Nanobody variants against the molybdopterin synthase sulfur carrier subunit

Target, molybdopterin synthase sulfur carrier subunit: MATVTILYFASLREQLGREQETATVSAEGESVATLLSALRARDAALNDLFEQTPRIRVAINQALGSFQDSVRPGDELAFFPPMTGG

Starting nanobody, numbered sequentially along the chain: QVQLVESGGGLVQAGGSLRLSCAASGFTGSIEEMAWFRRAPGKEREFVAAITWDLGFTYYADSVKGRFTISRDHAKNTVSLQMNSLRPEDTAVYYCAANLRGGDDPEDPDGYDYWGQGTRVTVSA

Modelled complex:
């Protein structure tokens, strides 16, 4: 079974009521955007949170990344919102 | 009143190491990200490395990956850049930068609101 670990920080963690989950990913990998789209399609609370929270950022294995970056089985994703000053 | 003060620059031979430090003071809001940029003579500023303040996520320019390490110290309100395996092309003035609001692209200098005055690093062959 090909999986990644997803961590949620700050207001994402608080609003979801969970700080992590495991998600299935293709064995050859896929973009963060593709993985997230699948998760949001199956989880209304997650979908609503990502719709209402602008500029959510992602890190892959502790490195800042983008939604276009690939993730592979065994990777750790972190989603977190930035502080917005205005 | 907001200040970023770099230190640790100097002259070093190729293959050597230096550690830069940047002390932050006078901030009334929470720092979101800090970064190092550099400017070589006759060139534009170029991104070196960034770190998110709270969570410690990092991002490096390809030219320094594996040689440079950015870190932060919450207690001292500092960010550091450990530079190993230095090359003559690393010669530059190194600037510390910070923002309080986060950005979409850590490499974009326009995403940083505060800048230090720089510390000079010279790497001789």
């Amino acid at each position: 079974m090909a999986t990644v670990t997803i961590l949620y920080f700050a207001s994402l963690r608080e609003q979801l009521g969970r700080e992590q989950e495991t998600a299935t990913v293709s064995a050859e990998g896929e973009s963060v955007a593709t993985l997230l789209s699948a998760l949001r399609a199956r989880d209304a609370a997650l979908n609503d949170l990502f719709e209402q929270t602008p500029r959510i950022r992602v890190a892959i294995n502790q490195a800042l990344g983008s939604f276009q970056d690939s993730v592979r089985p065994g990777d750790e994703l972190a989603f977190f919102p930035p502080m917005t000053g205005g | 009143q907001v200040q970023l003060v770099e230190s640790g620059g100097g002259l070093v031979q190729a293959g050597g190491s230096l550690r830069l430090s940047c002390a932050a003071s006078g901030f009334t809001g929470s720092i979101e990200e800090m970064a190092w940029f550099r400017r070589a003579p006759g060139k534009e500023r170029e991104f070196v490395a960034a770190i998110t303040w709270d969570l410690g996520f990092t991002y490096y320019a390809d030219s320094v990956k594996g040689r440079f390490t950015i870190s932060r110290d919450h207690a001292k309100n500092t960010v550091s850049l450990q530079m190993n395996s230095l090359r003559p092309e690393d010669t530059a003035v190194y600037y510390c930068a910070a923002n309080l609001r986060g950005g979409d692209d850590p490499e974009d200098p326009d995403g940083y609101d505060y800048w230090g005055q720089g510390t000079r690093v010279t790497v001789s062959a």

All structures and effects here are computed predictions, and none was measured in a laboratory.

What does Phe57→Met do in the binder's CDR2, where the ring lies against target Ala59, Gln62, Leu64, Ala78 and Phe80? The predicted effect is strongly negative, so the starting nanobody remains the parent sequence. The variant cannot be placed reliably on the target. A flexible chain probably covers this largely hydrophobic patch less well than a flat ring.

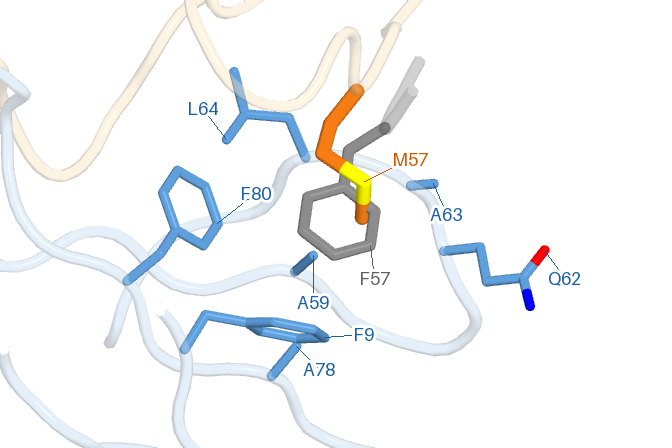
Binder Phe57→Met near target Ala59, Leu64 and Phe80, with the old side chain gray, the new one orange and target residues blue. Here and below, any dashes link polar atoms that lie close in one sampled model; the discussion ignores those that don't recur across predictions.

In CDR1, binder Glu32 rests against target Pro82 and Met83; how does Glu32→Met fare? Its predicted effect is negative. No dependable binding arrangement emerges, which suggests that having nonpolar neighbors is not enough to make methionine fit.

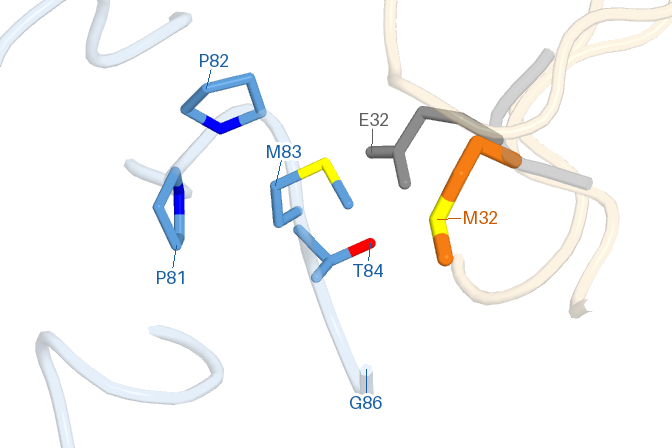
Binder Glu32→Met beside target Pro82, Met83 and Thr84.

Binder Glu33 forms a salt bridge with target Arg57, so what follows from Glu33→Gln? The predicted effect is about neutral, and the parent sequence stays. Glutamine hydrogen-bonds to the same arginine, while binder Glu32 takes over the salt bridge, probably offsetting the lost charge.

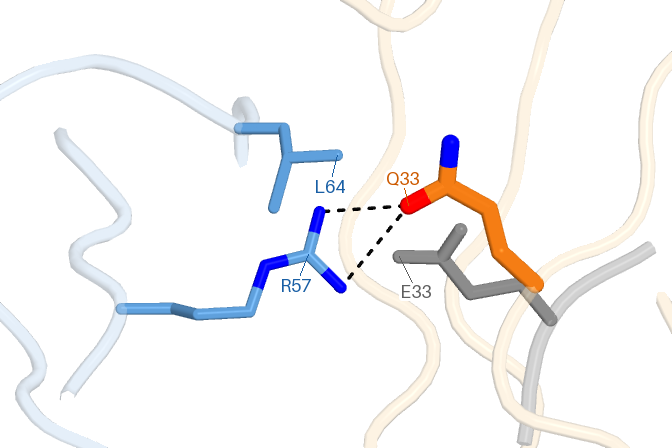
Binder Glu33→Gln with target Arg57 and Leu64.

What if that partner of target Arg57 changes by Glu33→His? Here the predicted effect is sharply negative, and the binder's placement becomes uncertain. The rigid, mostly uncharged ring may miss the hydrogen-bond geometry available to glutamate and glutamine.

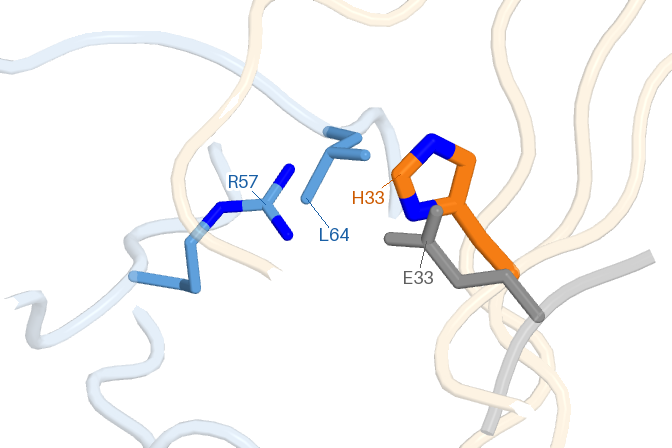
Binder Glu33→His near target Arg57 and Leu64.

How does Tyr59→Lys, at a binder CDR2 residue touching target Leu64, affect the design? The predicted effect is positive, and this design becomes the parent sequence. Lysine still touches that leucine, presumably through the hydrocarbon part of its side chain, so the contacts do not explain the gain.

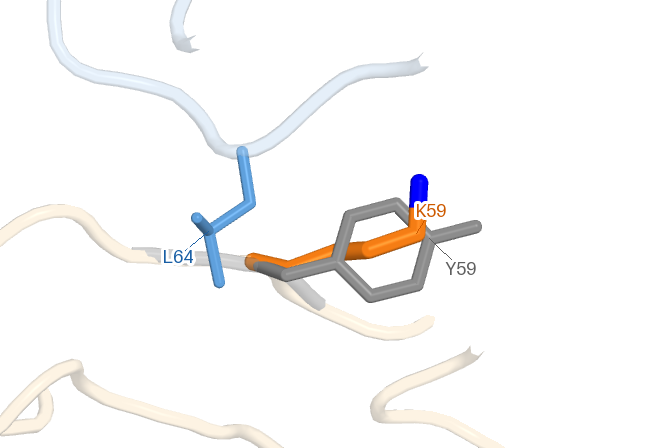
Binder Tyr59→Lys beside target Leu64.

What comes of Leu55→Val + Phe57→Tyr, where binder Leu55 meets target Phe9 and Phe80, and binder Phe57 covers the adjoining patch? Together they have a strongly negative predicted effect, with no trustworthy model of the complex. Valine may fall short, or tyrosine may bury an unpaired hydroxyl, but this design cannot separate the two.

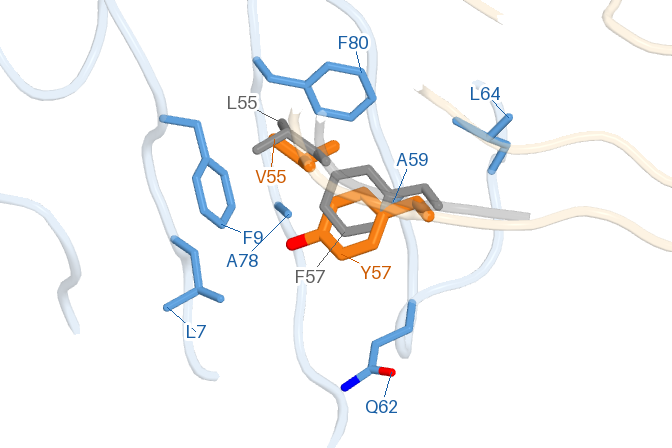
Binder Leu55→Val + Phe57→Tyr among target Phe9, Leu64, Ala78 and Phe80.

How does the design respond to Glu33→Ser at the binder's salt bridge to target Arg57? The predicted effect is large and negative. No reliable placement is found, plausibly because serine has neither glutamate's charge nor glutamine's reach.

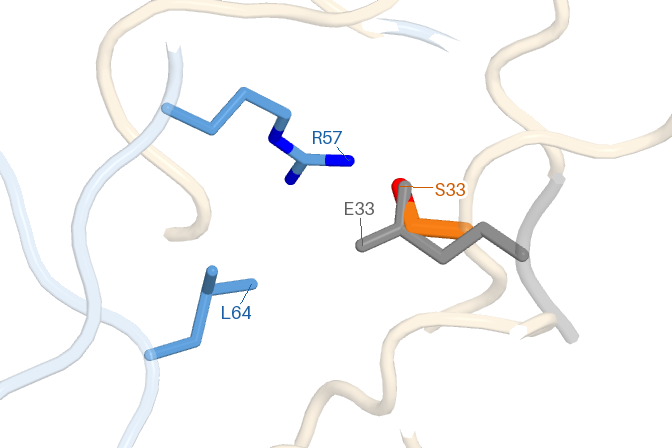
Binder Glu33→Ser with target Arg57 and Leu64.

Binder Leu100 in CDR3 has no consistent contact with the target; what does Leu100→Phe do? The predicted effect is roughly neutral, and the mutation is not kept. Phenylalanine makes no lasting contact either, which probably explains the indifference, although binder Gly102 loses its backbone hydrogen bond to target Arg55.

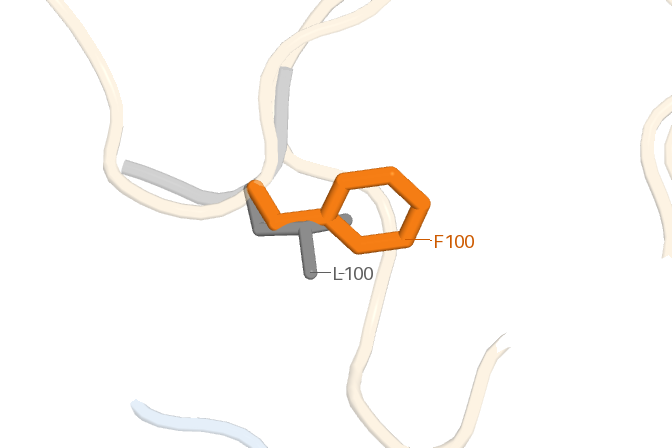
Binder Leu100→Phe, with no target residue near enough to draw.

What happens with Phe57→Lys, at the binder ring that spans target Ala59, Leu64 and Phe80? A strongly negative predicted effect follows, and the binding arrangement is unresolved. Lysine likely loses the ring's packing while bringing a charge into nonpolar surroundings.

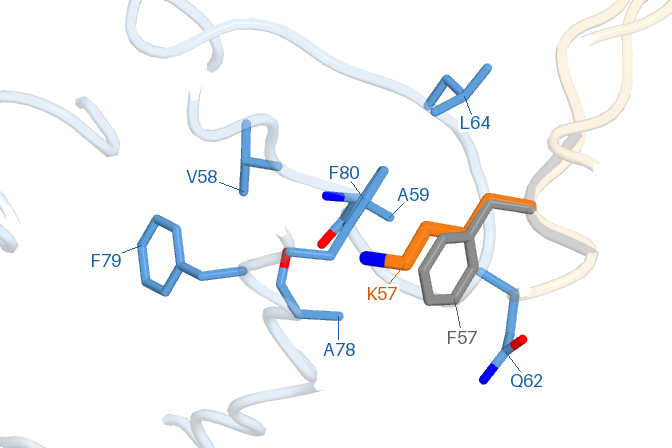
Binder Phe57→Lys, laid onto the parent sequence's pose, near target Ala59, Leu64 and Phe80.

And Phe57→Trp, which offers the same target patch a different aromatic side chain? Its predicted effect is also strongly negative, without a dependable docked structure. Aromatic character alone seems insufficient, and the larger indole may not fit the space.

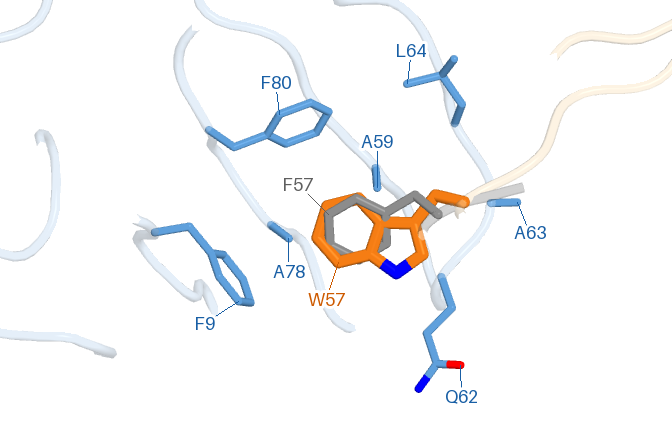
Binder Phe57→Trp amid target Phe9, Ala59, Leu64 and Phe80.

What about Phe57→Glu, at the same binder contact with target Leu64, Ala78 and their neighbors? Again the predicted effect is heavily negative, and the binder has no clear position. Stripping water from a carboxylate to bury it against these side chains would probably be costly.

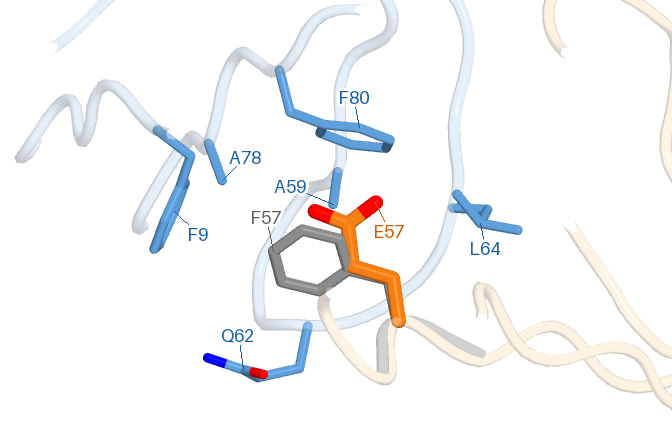
Binder Phe57→Glu, superposed on the parent sequence's pose, near target Leu64, Ala78 and Phe80.

Binder Glu33 pairs with target Arg57, and the backbone of binder Gly102 bonds to target Arg55; how does Glu33→Trp + Gly102→Trp perform? The predicted effect is negative. Binder Trp33 lies against target Arg57 and Leu64, and binder Trp102 against target Arg57, Phe80 and Pro82. The new packing apparently fails to repay the lost polar bonds, though neither mutation is tested alone.

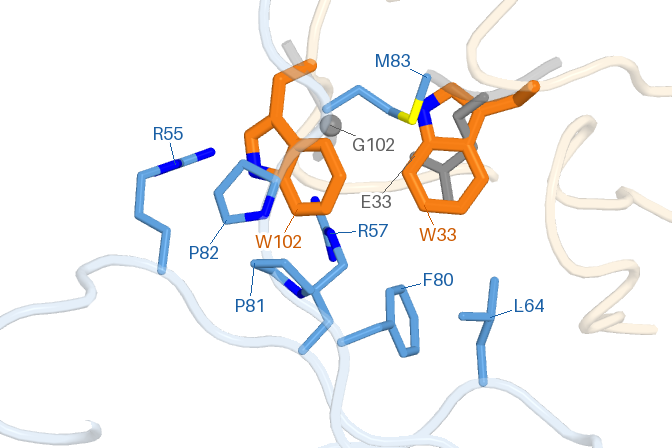
Binder Glu33→Trp + Gly102→Trp with target Arg55, Arg57, Leu64, Phe80 and Pro82.

What results from Leu55→Met, where the binder's leucine touches target Phe9 and Phe80? The predicted effect is strongly negative. Methionine keeps only target Phe9, and binder Thr58 loses its backbone hydrogen bond with target Gln62. Leucine's branched shape may brace CDR2 so that the two backbones can pair.

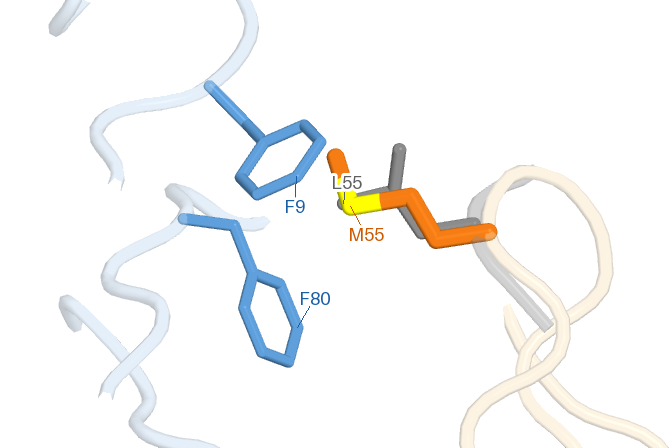
Binder Leu55→Met beside target Phe9 and Phe80.

In the parent sequence, binder Glu32 touches target Pro82 and Met83 and hydrogen-bonds to the latter's backbone, while binder Lys59 meets target Leu64. What does Glu32→Phe + Lys59→Phe do? The pair has a large negative predicted effect, and no reliable complex forms. Both swaps trade a flexible, charged side chain for a bulky ring, and either could be responsible.

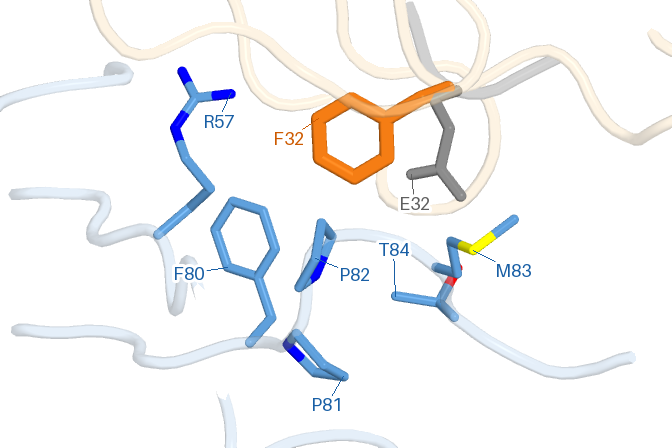
Binder Glu32→Phe near target Arg57, Pro82 and Met83.

How does Glu32→Ile fare at that binder contact with target Pro82 and Met83? The predicted effect is essentially neutral, leaving the parent sequence in place. Isoleucine makes no persistent target contact, so the glutamate's interactions look dispensable here. The contacts do not explain why isoleucine is tolerated when methionine, in the earlier parent sequence, is not.

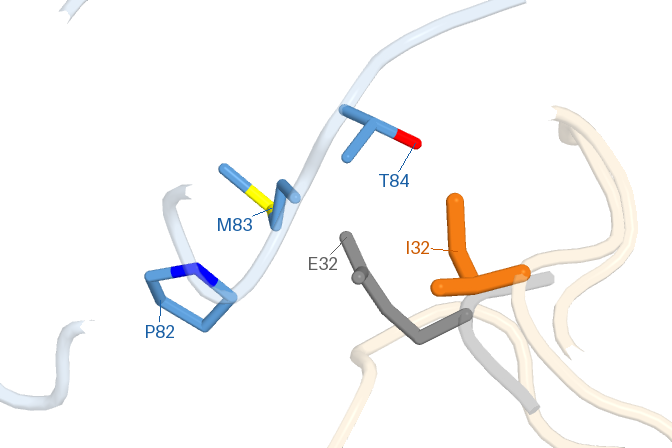
Binder Glu32→Ile with target Pro82, Met83 and Thr84.

What follows from Leu55→Val + Gly103→Tyr, given that binder Leu55 meets target Phe9 and Phe80, and the backbone of binder Gly103 bonds to target Arg57? The predicted effect is steeply negative. Both positions keep those contacts, but binder Lys59 leaves target Leu64. A shorter side chain or a stiffer CDR3 might shift the binder, though neither cause is isolated.

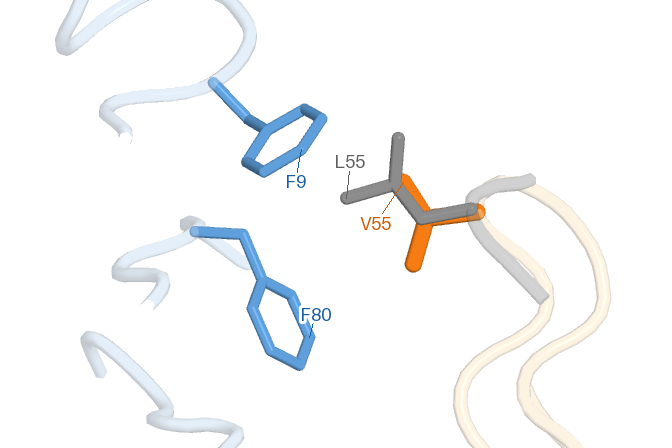
Binder Leu55→Val next to target Phe9 and Phe80.

Binder Asp54 in CDR2 lies against target Met83; what does Asp54→Ile bring? Its predicted effect is positive, and it joins Lys59 in the parent sequence. Isoleucine keeps the contact, and binder Glu32 now also touches target Thr84. A hydrophobic side chain probably suits the methionine better than a carboxylate does.

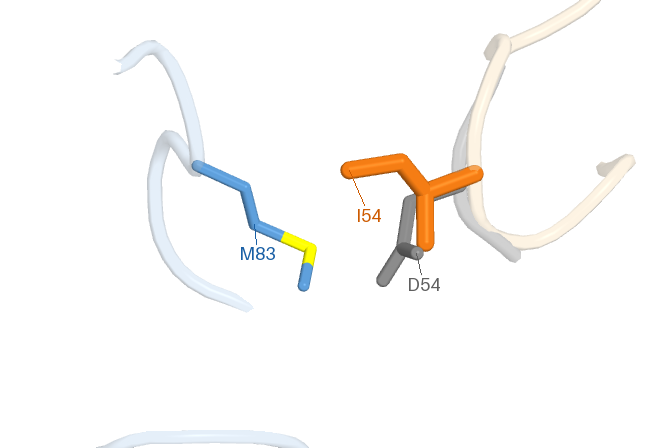
Binder Asp54→Ile beside target Met83.

How does Ile31→Pro + Pro106→Val turn out, when binder Ile31 in CDR1 has no stable target contact and binder Pro106 in CDR3 meets target Leu64? The predicted effect is positive, and both mutations are kept. Valine retains the leucine contact, while the new proline only grazes target Thr84. That threonine gains a backbone hydrogen bond from binder Ser30 and packing from binder Ile54, although binder Gly103 loses its bond to target Arg57. Proline may favorably shape CDR1, but the credit cannot be divided.

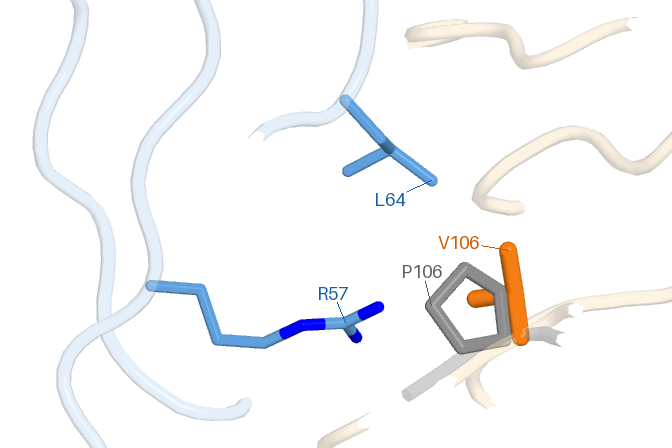
Binder Pro106→Val near target Arg57 and Leu64.

The best design overall carries Ile31→Pro + Asp54→Ile + Tyr59→Lys + Pro106→Val. Relative to the start, the predicted effect is strongly positive, and the interface is modelled with confidence.

Its sequence is: QVQLVESGGGLVQAGGSLRLSCAASGFTGSPEEMAWFRRAPGKEREFVAAITWILGFTKYADSVKGRFTISRDHAKNTVSLQMNSLRPEDTAVYYCAANLRGGDDVEDPDGYDYWGQGTRVTVSA

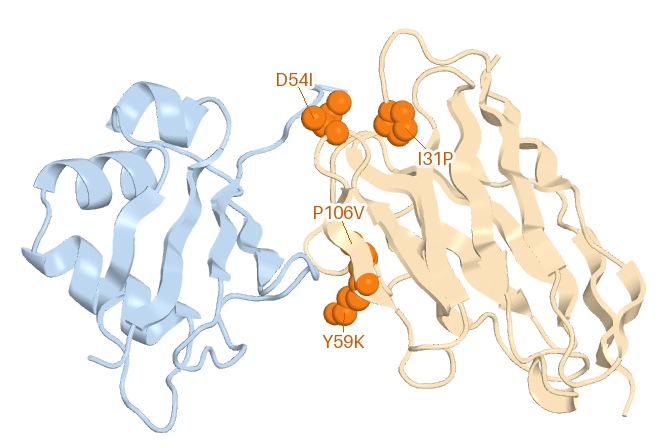
The whole final complex, with the target pale blue, the binder pale orange and side chains that differ from the start as orange spheres.

The predictions favor a binder whose CDR2 closely fits the hydrophobic surface around target Phe9, Ala59, Leu64, Ala78 and Phe80. That means phenylalanine at binder position 57, leucine at 55, and a Thr58 backbone paired with target Gln62 and Leu64. Binder position 33 is best served by a long polar side chain reaching target Arg57: glutamate, or glutamine with binder Glu32 supplying the charge.

Around this core, the predictions favor engaging the target loop from Pro82 to Thr84 through binder Ser30, Glu32 and a hydrophobic Ile54, while the CDR3 backbone bonds to target Arg55. They also favor binder Pro31 with Val106, and lysine over tyrosine at 59, although that lysine is not among the final contacts. They disfavor charged, flexible or larger replacements for binder Phe57, methionine at 55 or 32, and serine or histidine at 33.